# Side-chain replacements in a minibinder against bacterial serine acetyltransferase

Target, serine acetyltransferase: MRLARLIGHLFMGGVQPRVLAHMKLMLRARQQGHMSLARWISARMQLKYGVFISEKSNISSSLRLKHPVGVVIGEGVTIGENVVVYQNVTIGGARMGDSTSNSYPSVGRNTVIFAGAVLAGKINVGQNCIIGANAVVLDDVPDGCTAVGVPARIIRRPEQAQEEG

Starting design, a 91-residue minibinder: DDRDDRDDRDDRDLRELRRELARLVEKLKKIKAKDPEAKALQKHAIKLYERYGLDAFPGIFIAVQLAFAGDPLAKEFKRFARKYSKVMERR

The site is helical and largely hydrophobic. Binder helix 2 lies against target Leu3, Ala4, Ile7, Gly8 and Phe11, while helix 3 meets target Leu3, Ile7, Leu37, Trp40, Ile41 and Arg44.

All structures and changes in binding here are predictions, not measurements. Each mutant is made from the best design so far and compared with it, and its replacements are kept only where stated.

## Phe61 to Tyr

Binder Phe61 rests against target Leu37 and Trp40. What does adding a hydroxyl do?

The mutant is predicted to bind more tightly, and Tyr61 is kept. The ring has the same partners, while binder Lys78 gains a hydrogen bond to target Ser36, so the benefit may be indirect.

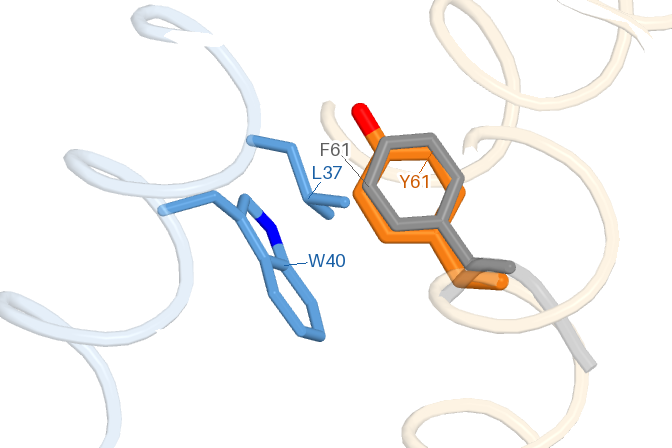
Phe61 to Tyr beside target Leu37 and Trp40, with the old side chain gray, the new one orange and target residues blue. These views use one predicted model apiece and draw its polar contacts as dashes; the discussion ignores those that don't recur across predictions.

## Leu48 to Ile and Tyr52 to Gly

Binder Leu48 touches target Phe11, while Tyr52 has no lasting target contact. How do isoleucine and glycine fare?

Predicted binding is weaker. Ile48 leaves target Phe11 and only grazes Ile7. That loss may be responsible, or glycine may loosen helix 2.

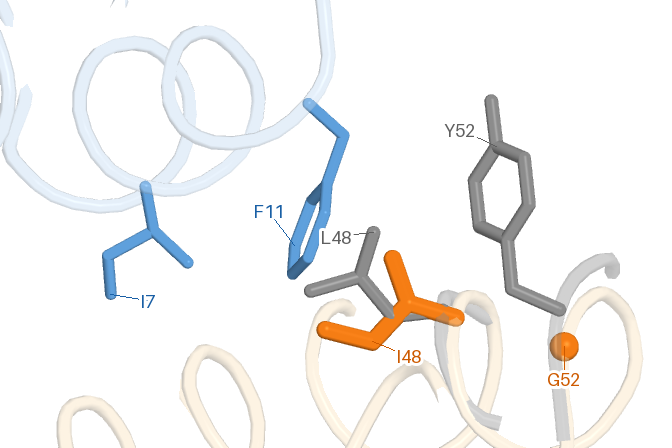
Leu48 to Ile and Tyr52 to Gly, with target Ile7 and Phe11.

## Leu48 to Tyr and Tyr61 to Trp

Binder Leu48 meets target Phe11, and Tyr61 meets target Leu37 and Trp40. What if both grow?

This mutant is predicted to bind more weakly. It cannot be placed reliably on the target, so crowding is only a guess.

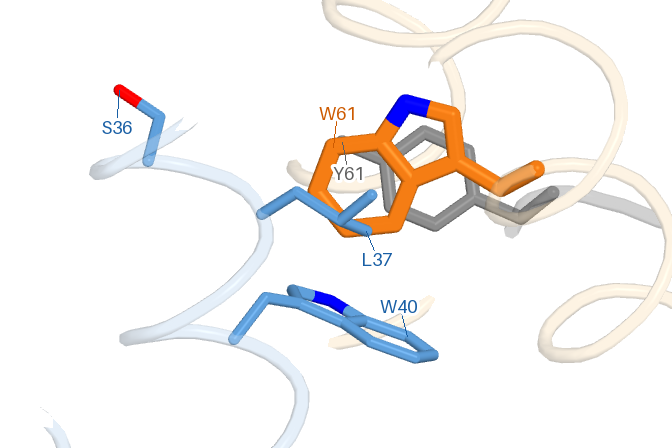
Tyr61 to Trp, with target Ser36, Leu37 and Trp40.

## Ile62 to Met and Ser85 to Ala

Binder Ile62 sits among target Ile7, Leu25, Leu37 and Ile41; Ser85, on helix 4, brushes target Trp40. Do methionine and alanine suit these places?

Far weaker binding is predicted, and the binder's placement is uncertain. Branched isoleucine may fit this hydrophobic cluster better than flexible methionine, though Ala85 could also contribute.

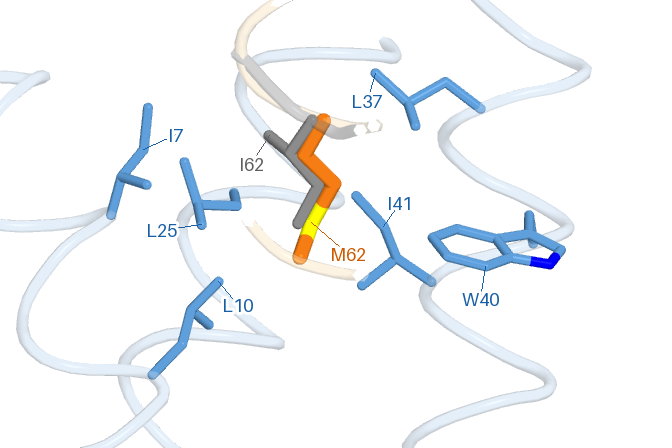
Ile62 to Met among target Ile7, Leu25, Leu37 and Ile41.

## Tyr61 to Asp and Ile62 to Leu

Binder Tyr61 covers target Leu37 and Trp40, beside Ile62 in its hydrophobic cluster. What follows from replacing both?

The mutant is predicted to bind far more weakly, with no dependable arrangement. Aspartate probably brings charge against a nonpolar surface, and leucine's different branching may fit poorly.

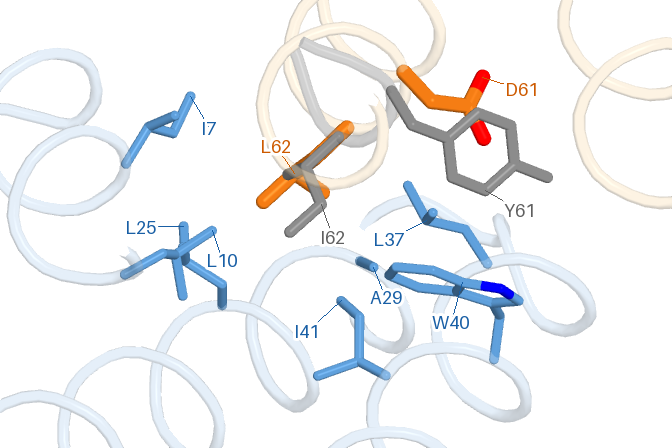
Tyr61 to Asp and Ile62 to Leu, with target Ile7, Leu37, Trp40 and Ile41.

## Tyr61 to Leu and Ala81 to Lys

Binder Tyr61 contacts target Leu37 and Trp40, and Ala81 just reaches that tryptophan. What do leucine and lysine change?

Predicted binding is about the same. Both touch target Trp40, and binder Leu48 gains target Ile7. Position 61 loses target Leu37, and links to target Ser36 and Leu47 disappear, so gains and losses may cancel.

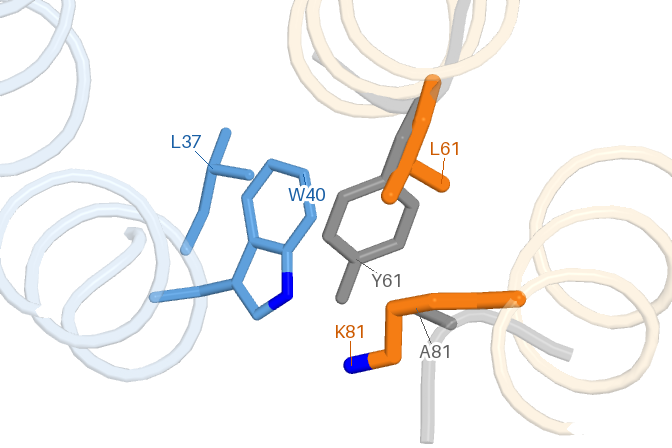
Tyr61 to Leu and Ala81 to Lys, with target Leu37 and Trp40.

## Tyr61 to Trp

How does tryptophan alone fare where binder Tyr61 meets target Leu37 and Trp40?

The mutant is predicted to bind more weakly. No trustworthy contacts emerge to explain this, but the double ring may be too bulky.

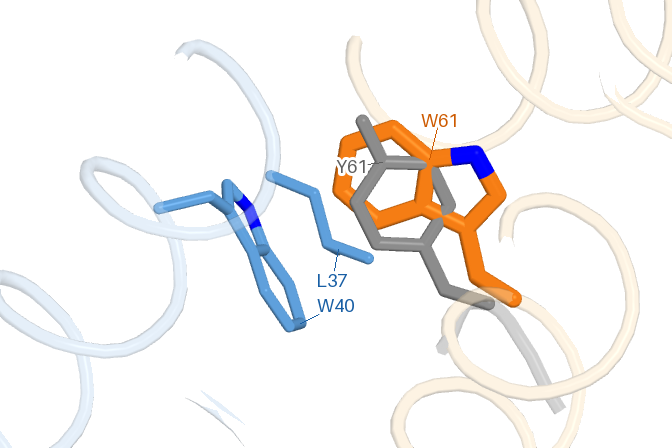
Tyr61 to Trp beside target Leu37 and Trp40.

## Gln65 to Glu and Leu66 to Phe

Binder Gln65 touches target Leu37, and Leu66 touches target Leu3 and Leu37. What do an acid and an aromatic ring do here?

This mutant is predicted to bind far more tightly, and both replacements are kept. Glu65 hydrogen bonds to His34 in a target loop. Phe66 retains leucine's partners and adds target Arg28, Ala29, Gln32 and His34. Binder Phe57 and the Ala81 backbone also engage target Trp40, while Lys78 trades its hydrogen bond to target Ser36 for simple contact. The ring plausibly fills space that leucine leaves empty, though neither replacement is tested alone.

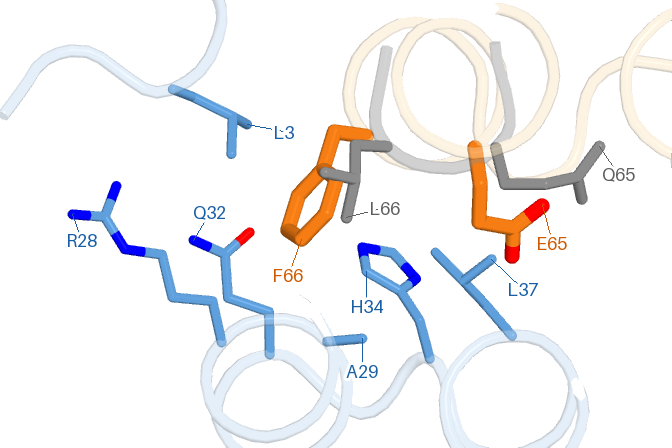
Gln65 to Glu and Leu66 to Phe, with target Leu3, Arg28, Ala29, Gln32, His34 and Leu37.

## His44 to Tyr and Tyr61 to Phe

Binder His44 touches target Ala4 and Ile7 and hydrogen bonds to the Ala4 backbone; Tyr61 covers target Leu37 and Trp40. How do other rings compare?

Binding is predicted to weaken. Both keep their neighbors and Tyr44 adds target Gly8, but the backbone bond goes, and binder Glu65 loses target His34. Those polar losses may explain it.

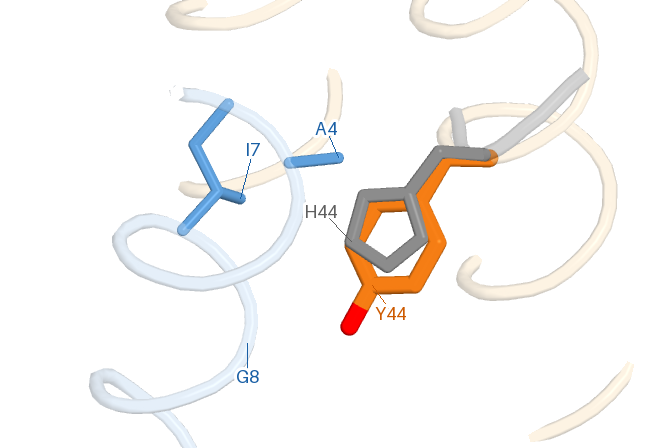
His44 to Tyr, with target Ala4, Ile7 and Gly8.

## Phe57 to His and Phe66 to His

Binder Phe57 leans on target Trp40, and Phe66 fills the pocket between target Leu3 and His34. Can histidines serve instead?

The prediction is far weaker binding, without a reliable placement. Smaller, more polar rings probably suit one or both surfaces poorly.

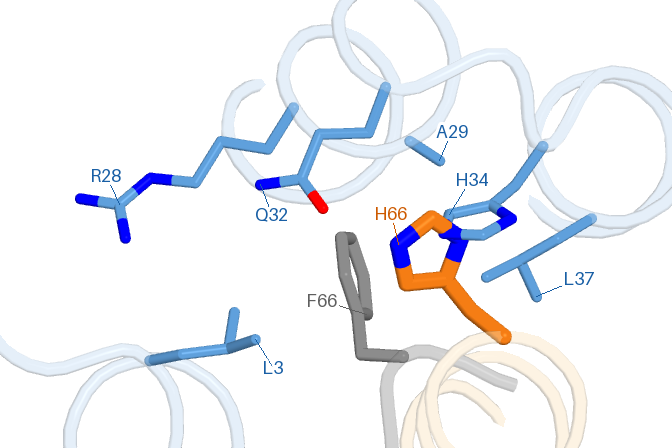
Phe66 to His, laid onto the earlier design's pose, near target Leu3, His34 and Leu37.

## Leu41 to Met and Asp55 to Tyr

Binder Leu41 contacts target Leu3 and Ala4, while Asp55 skims target Phe11. What do longer side chains bring?

This mutant is predicted to bind far more weakly. Both positions keep their contacts, though the distant bond from binder Glu65 to target His34 is lost. The contacts do not explain so large a drop.

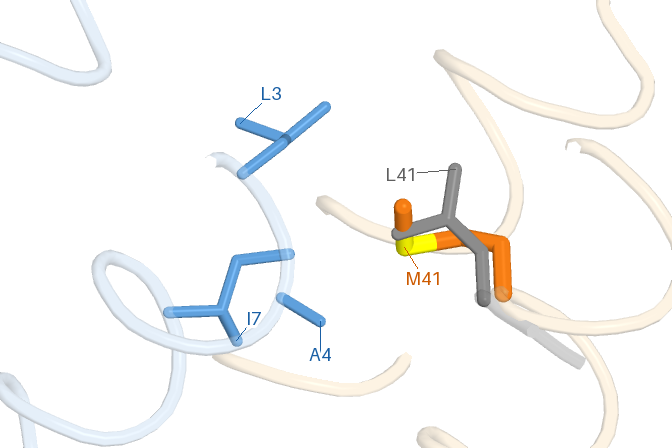
Leu41 to Met, with target Leu3, Ala4 and Ile7.

## Ala56 to Ser and Ser85 to Asn

Binder Ala56 grazes target Phe11, and Ser85 now hydrogen bonds to target Trp40. Do these modest replacements matter?

Weaker binding is predicted. Ser56 stays marginal, while Asn85 touches target Trp40 and Leu47 without the hydrogen bond, a possible cause.

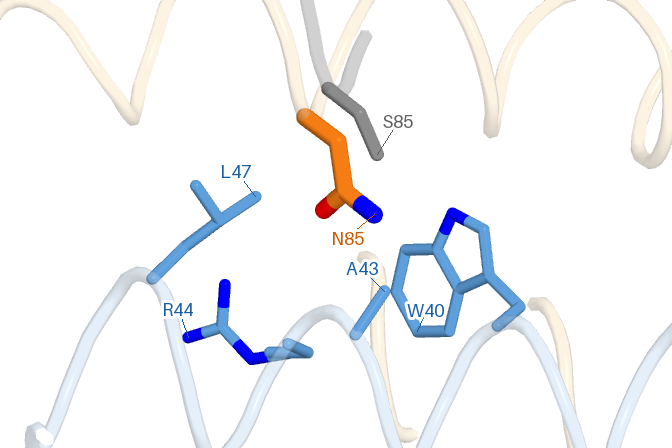
Ser85 to Asn, with target Trp40, Ala43, Arg44 and Leu47.

## Pro58 to Ala and Phe66 to Met

Binder Pro58 lies against target Trp40 and Arg44, and Phe66 occupies the pocket by target His34. How do alanine and methionine compare?

The mutant is predicted to bind far more weakly. Ala58 keeps both partners, but Met66 misses target Gln32 and His34, and binder Glu65 loses its hydrogen bond. An underfilled pocket seems likely, though losing proline's rigidity could matter too.

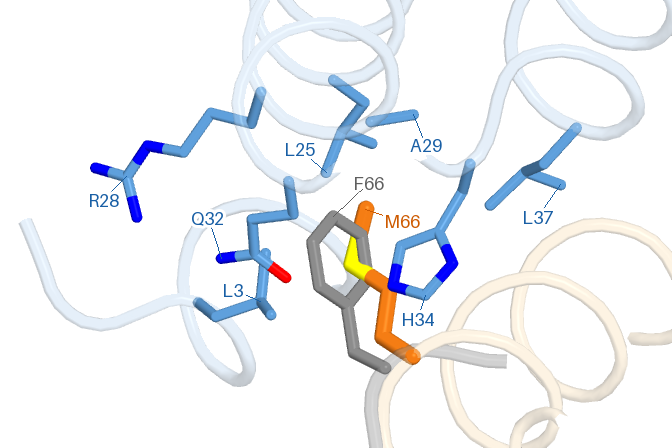
Phe66 to Met, with target Leu3, Gln32, His34 and Leu37.

## His44 to Leu and Ser85 to Gln

Binder His44 hydrogen bonds to the target Ala4 backbone, and Ser85 to target Trp40. What happens when both are replaced?

Predicted binding is tighter, and both replacements are kept. Leu44 gives up the bond but still touches target Ala4 and Ile7. Gln85 bonds to the target Trp40 backbone and contacts Trp40 and Leu47. Glutamine's reach, leucine's nonpolar fit or both may help.

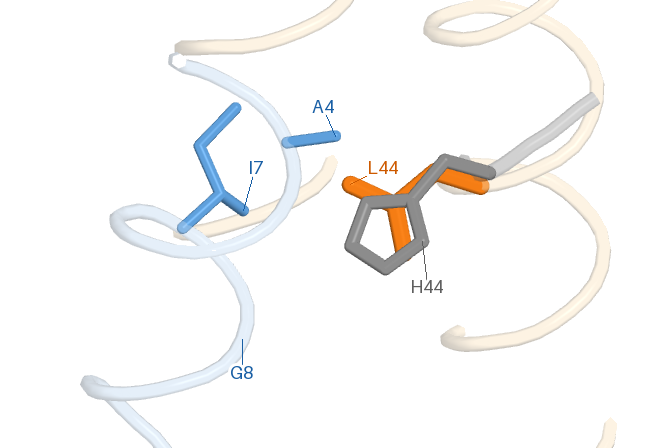
His44 to Leu, with target Ala4, Ile7 and Gly8.

## Tyr61 to Phe and Phe66 to Leu

Binder Tyr61 covers target Leu37 and Trp40, and Phe66 spans the pocket by target His34. What if both revert?

Far weaker binding is predicted. Phe61 keeps its partners, but Leu66 reaches only target Leu3 and Leu37, and binder Glu65 loses target His34. This again suggests the pocket needs filling, although the missing hydroxyl may contribute.

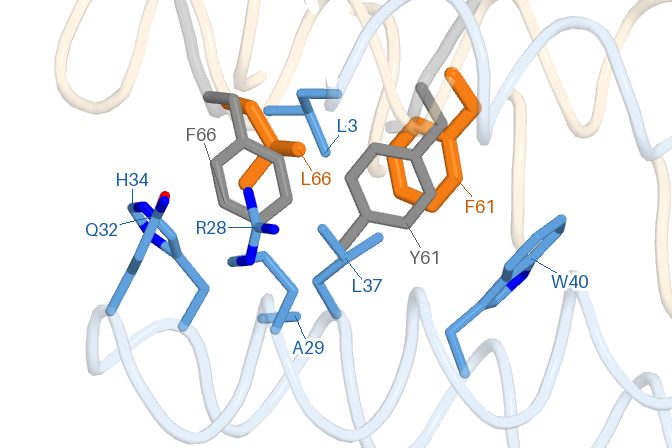
Tyr61 to Phe and Phe66 to Leu, with target Leu3, His34, Leu37 and Trp40.

## Ala56 to Phe and Glu65 to Arg

Binder Ala56 brushes target Phe11, and Glu65 bonds to target His34. What do a ring and a reversed charge do?

This mutant is predicted to bind more weakly. Phe56 meets target Phe11 as binder Leu48 and Tyr52 lose it, and Arg65 bonds to target Ser36 instead of His34. The new contacts may displace more useful ones.

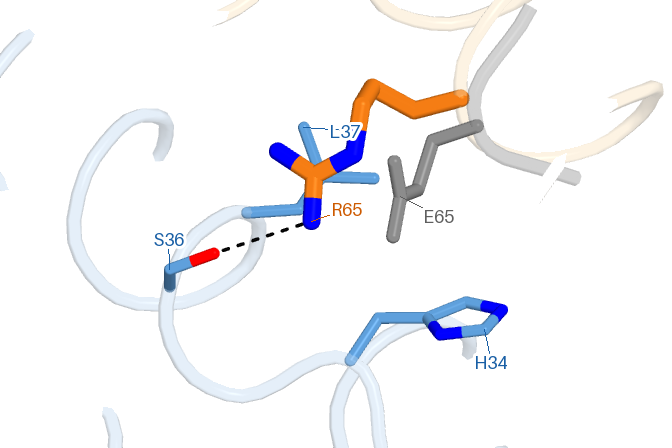
Glu65 to Arg, with target His34, Ser36 and Leu37.

## Leu44 to His and Glu65 to Val

Binder Leu44 touches target Ala4 and Ile7; Glu65 bonds to target His34 and touches Leu37. How do histidine and valine fare?

Predicted binding is essentially unchanged. His44 regains its backbone bond, Val65 keeps both neighbors without a hydrogen bond, and binder Lys78 bonds to target Ser36. The bond to His34 appears dispensable, or else compensated.

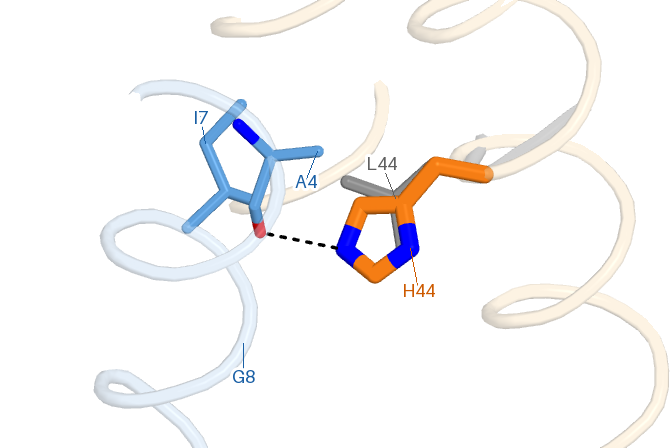
Leu44 to His, with target Ala4, Ile7 and Gly8.

## What this target wants from a binder

The best design overall carries His44 to Leu, Phe61 to Tyr, Gln65 to Glu, Leu66 to Phe and Ser85 to Gln. It is predicted to bind far more tightly than the start, with a confidently modelled interface.

Its sequence: DDRDDRDDRDDRDLRELRRELARLVEKLKKIKAKDPEAKALQKLAIKLYERYGLDAFPGIYIAVEFAFAGDPLAKEFKRFARKYQKVMERR

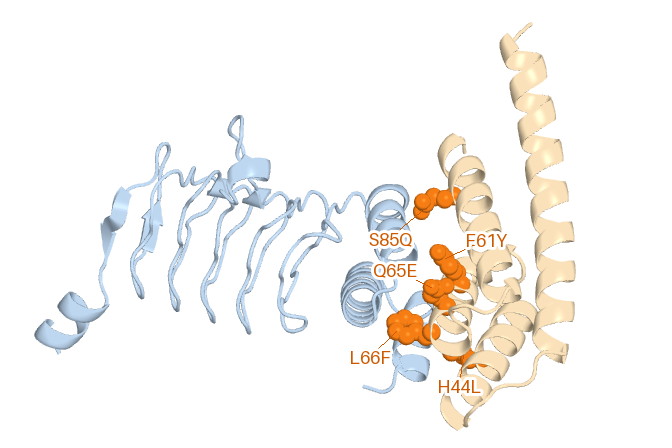
The final complex, with the target pale blue, the binder pale orange and side chains that differ from the start as orange spheres.

The predictions favor a hydrophobic center on binder helix 3: Tyr61 over target Leu37 and Trp40, Ile62 in the aliphatic cluster, and Phe66 reaching toward target Gln32 and His34. Glutamate suits position 65, though valine is tolerated alongside His44.

On the flanks, they favor binder leucines at 41, 44 and 48 along target Leu3, Ala4, Ile7 and Phe11. Binder Phe57, Pro58, Ala81 and Tyr84 surround target Trp40, and Gln85 is long enough to bond to its backbone.

They disfavor tryptophan at 61 and, on evidence from paired replacements only, aspartate at 61, methionine at 41, methionine or leucine at 62, arginine at 65 and smaller residues at 66. An added contact is no guarantee of tighter predicted binding, so check what it costs elsewhere.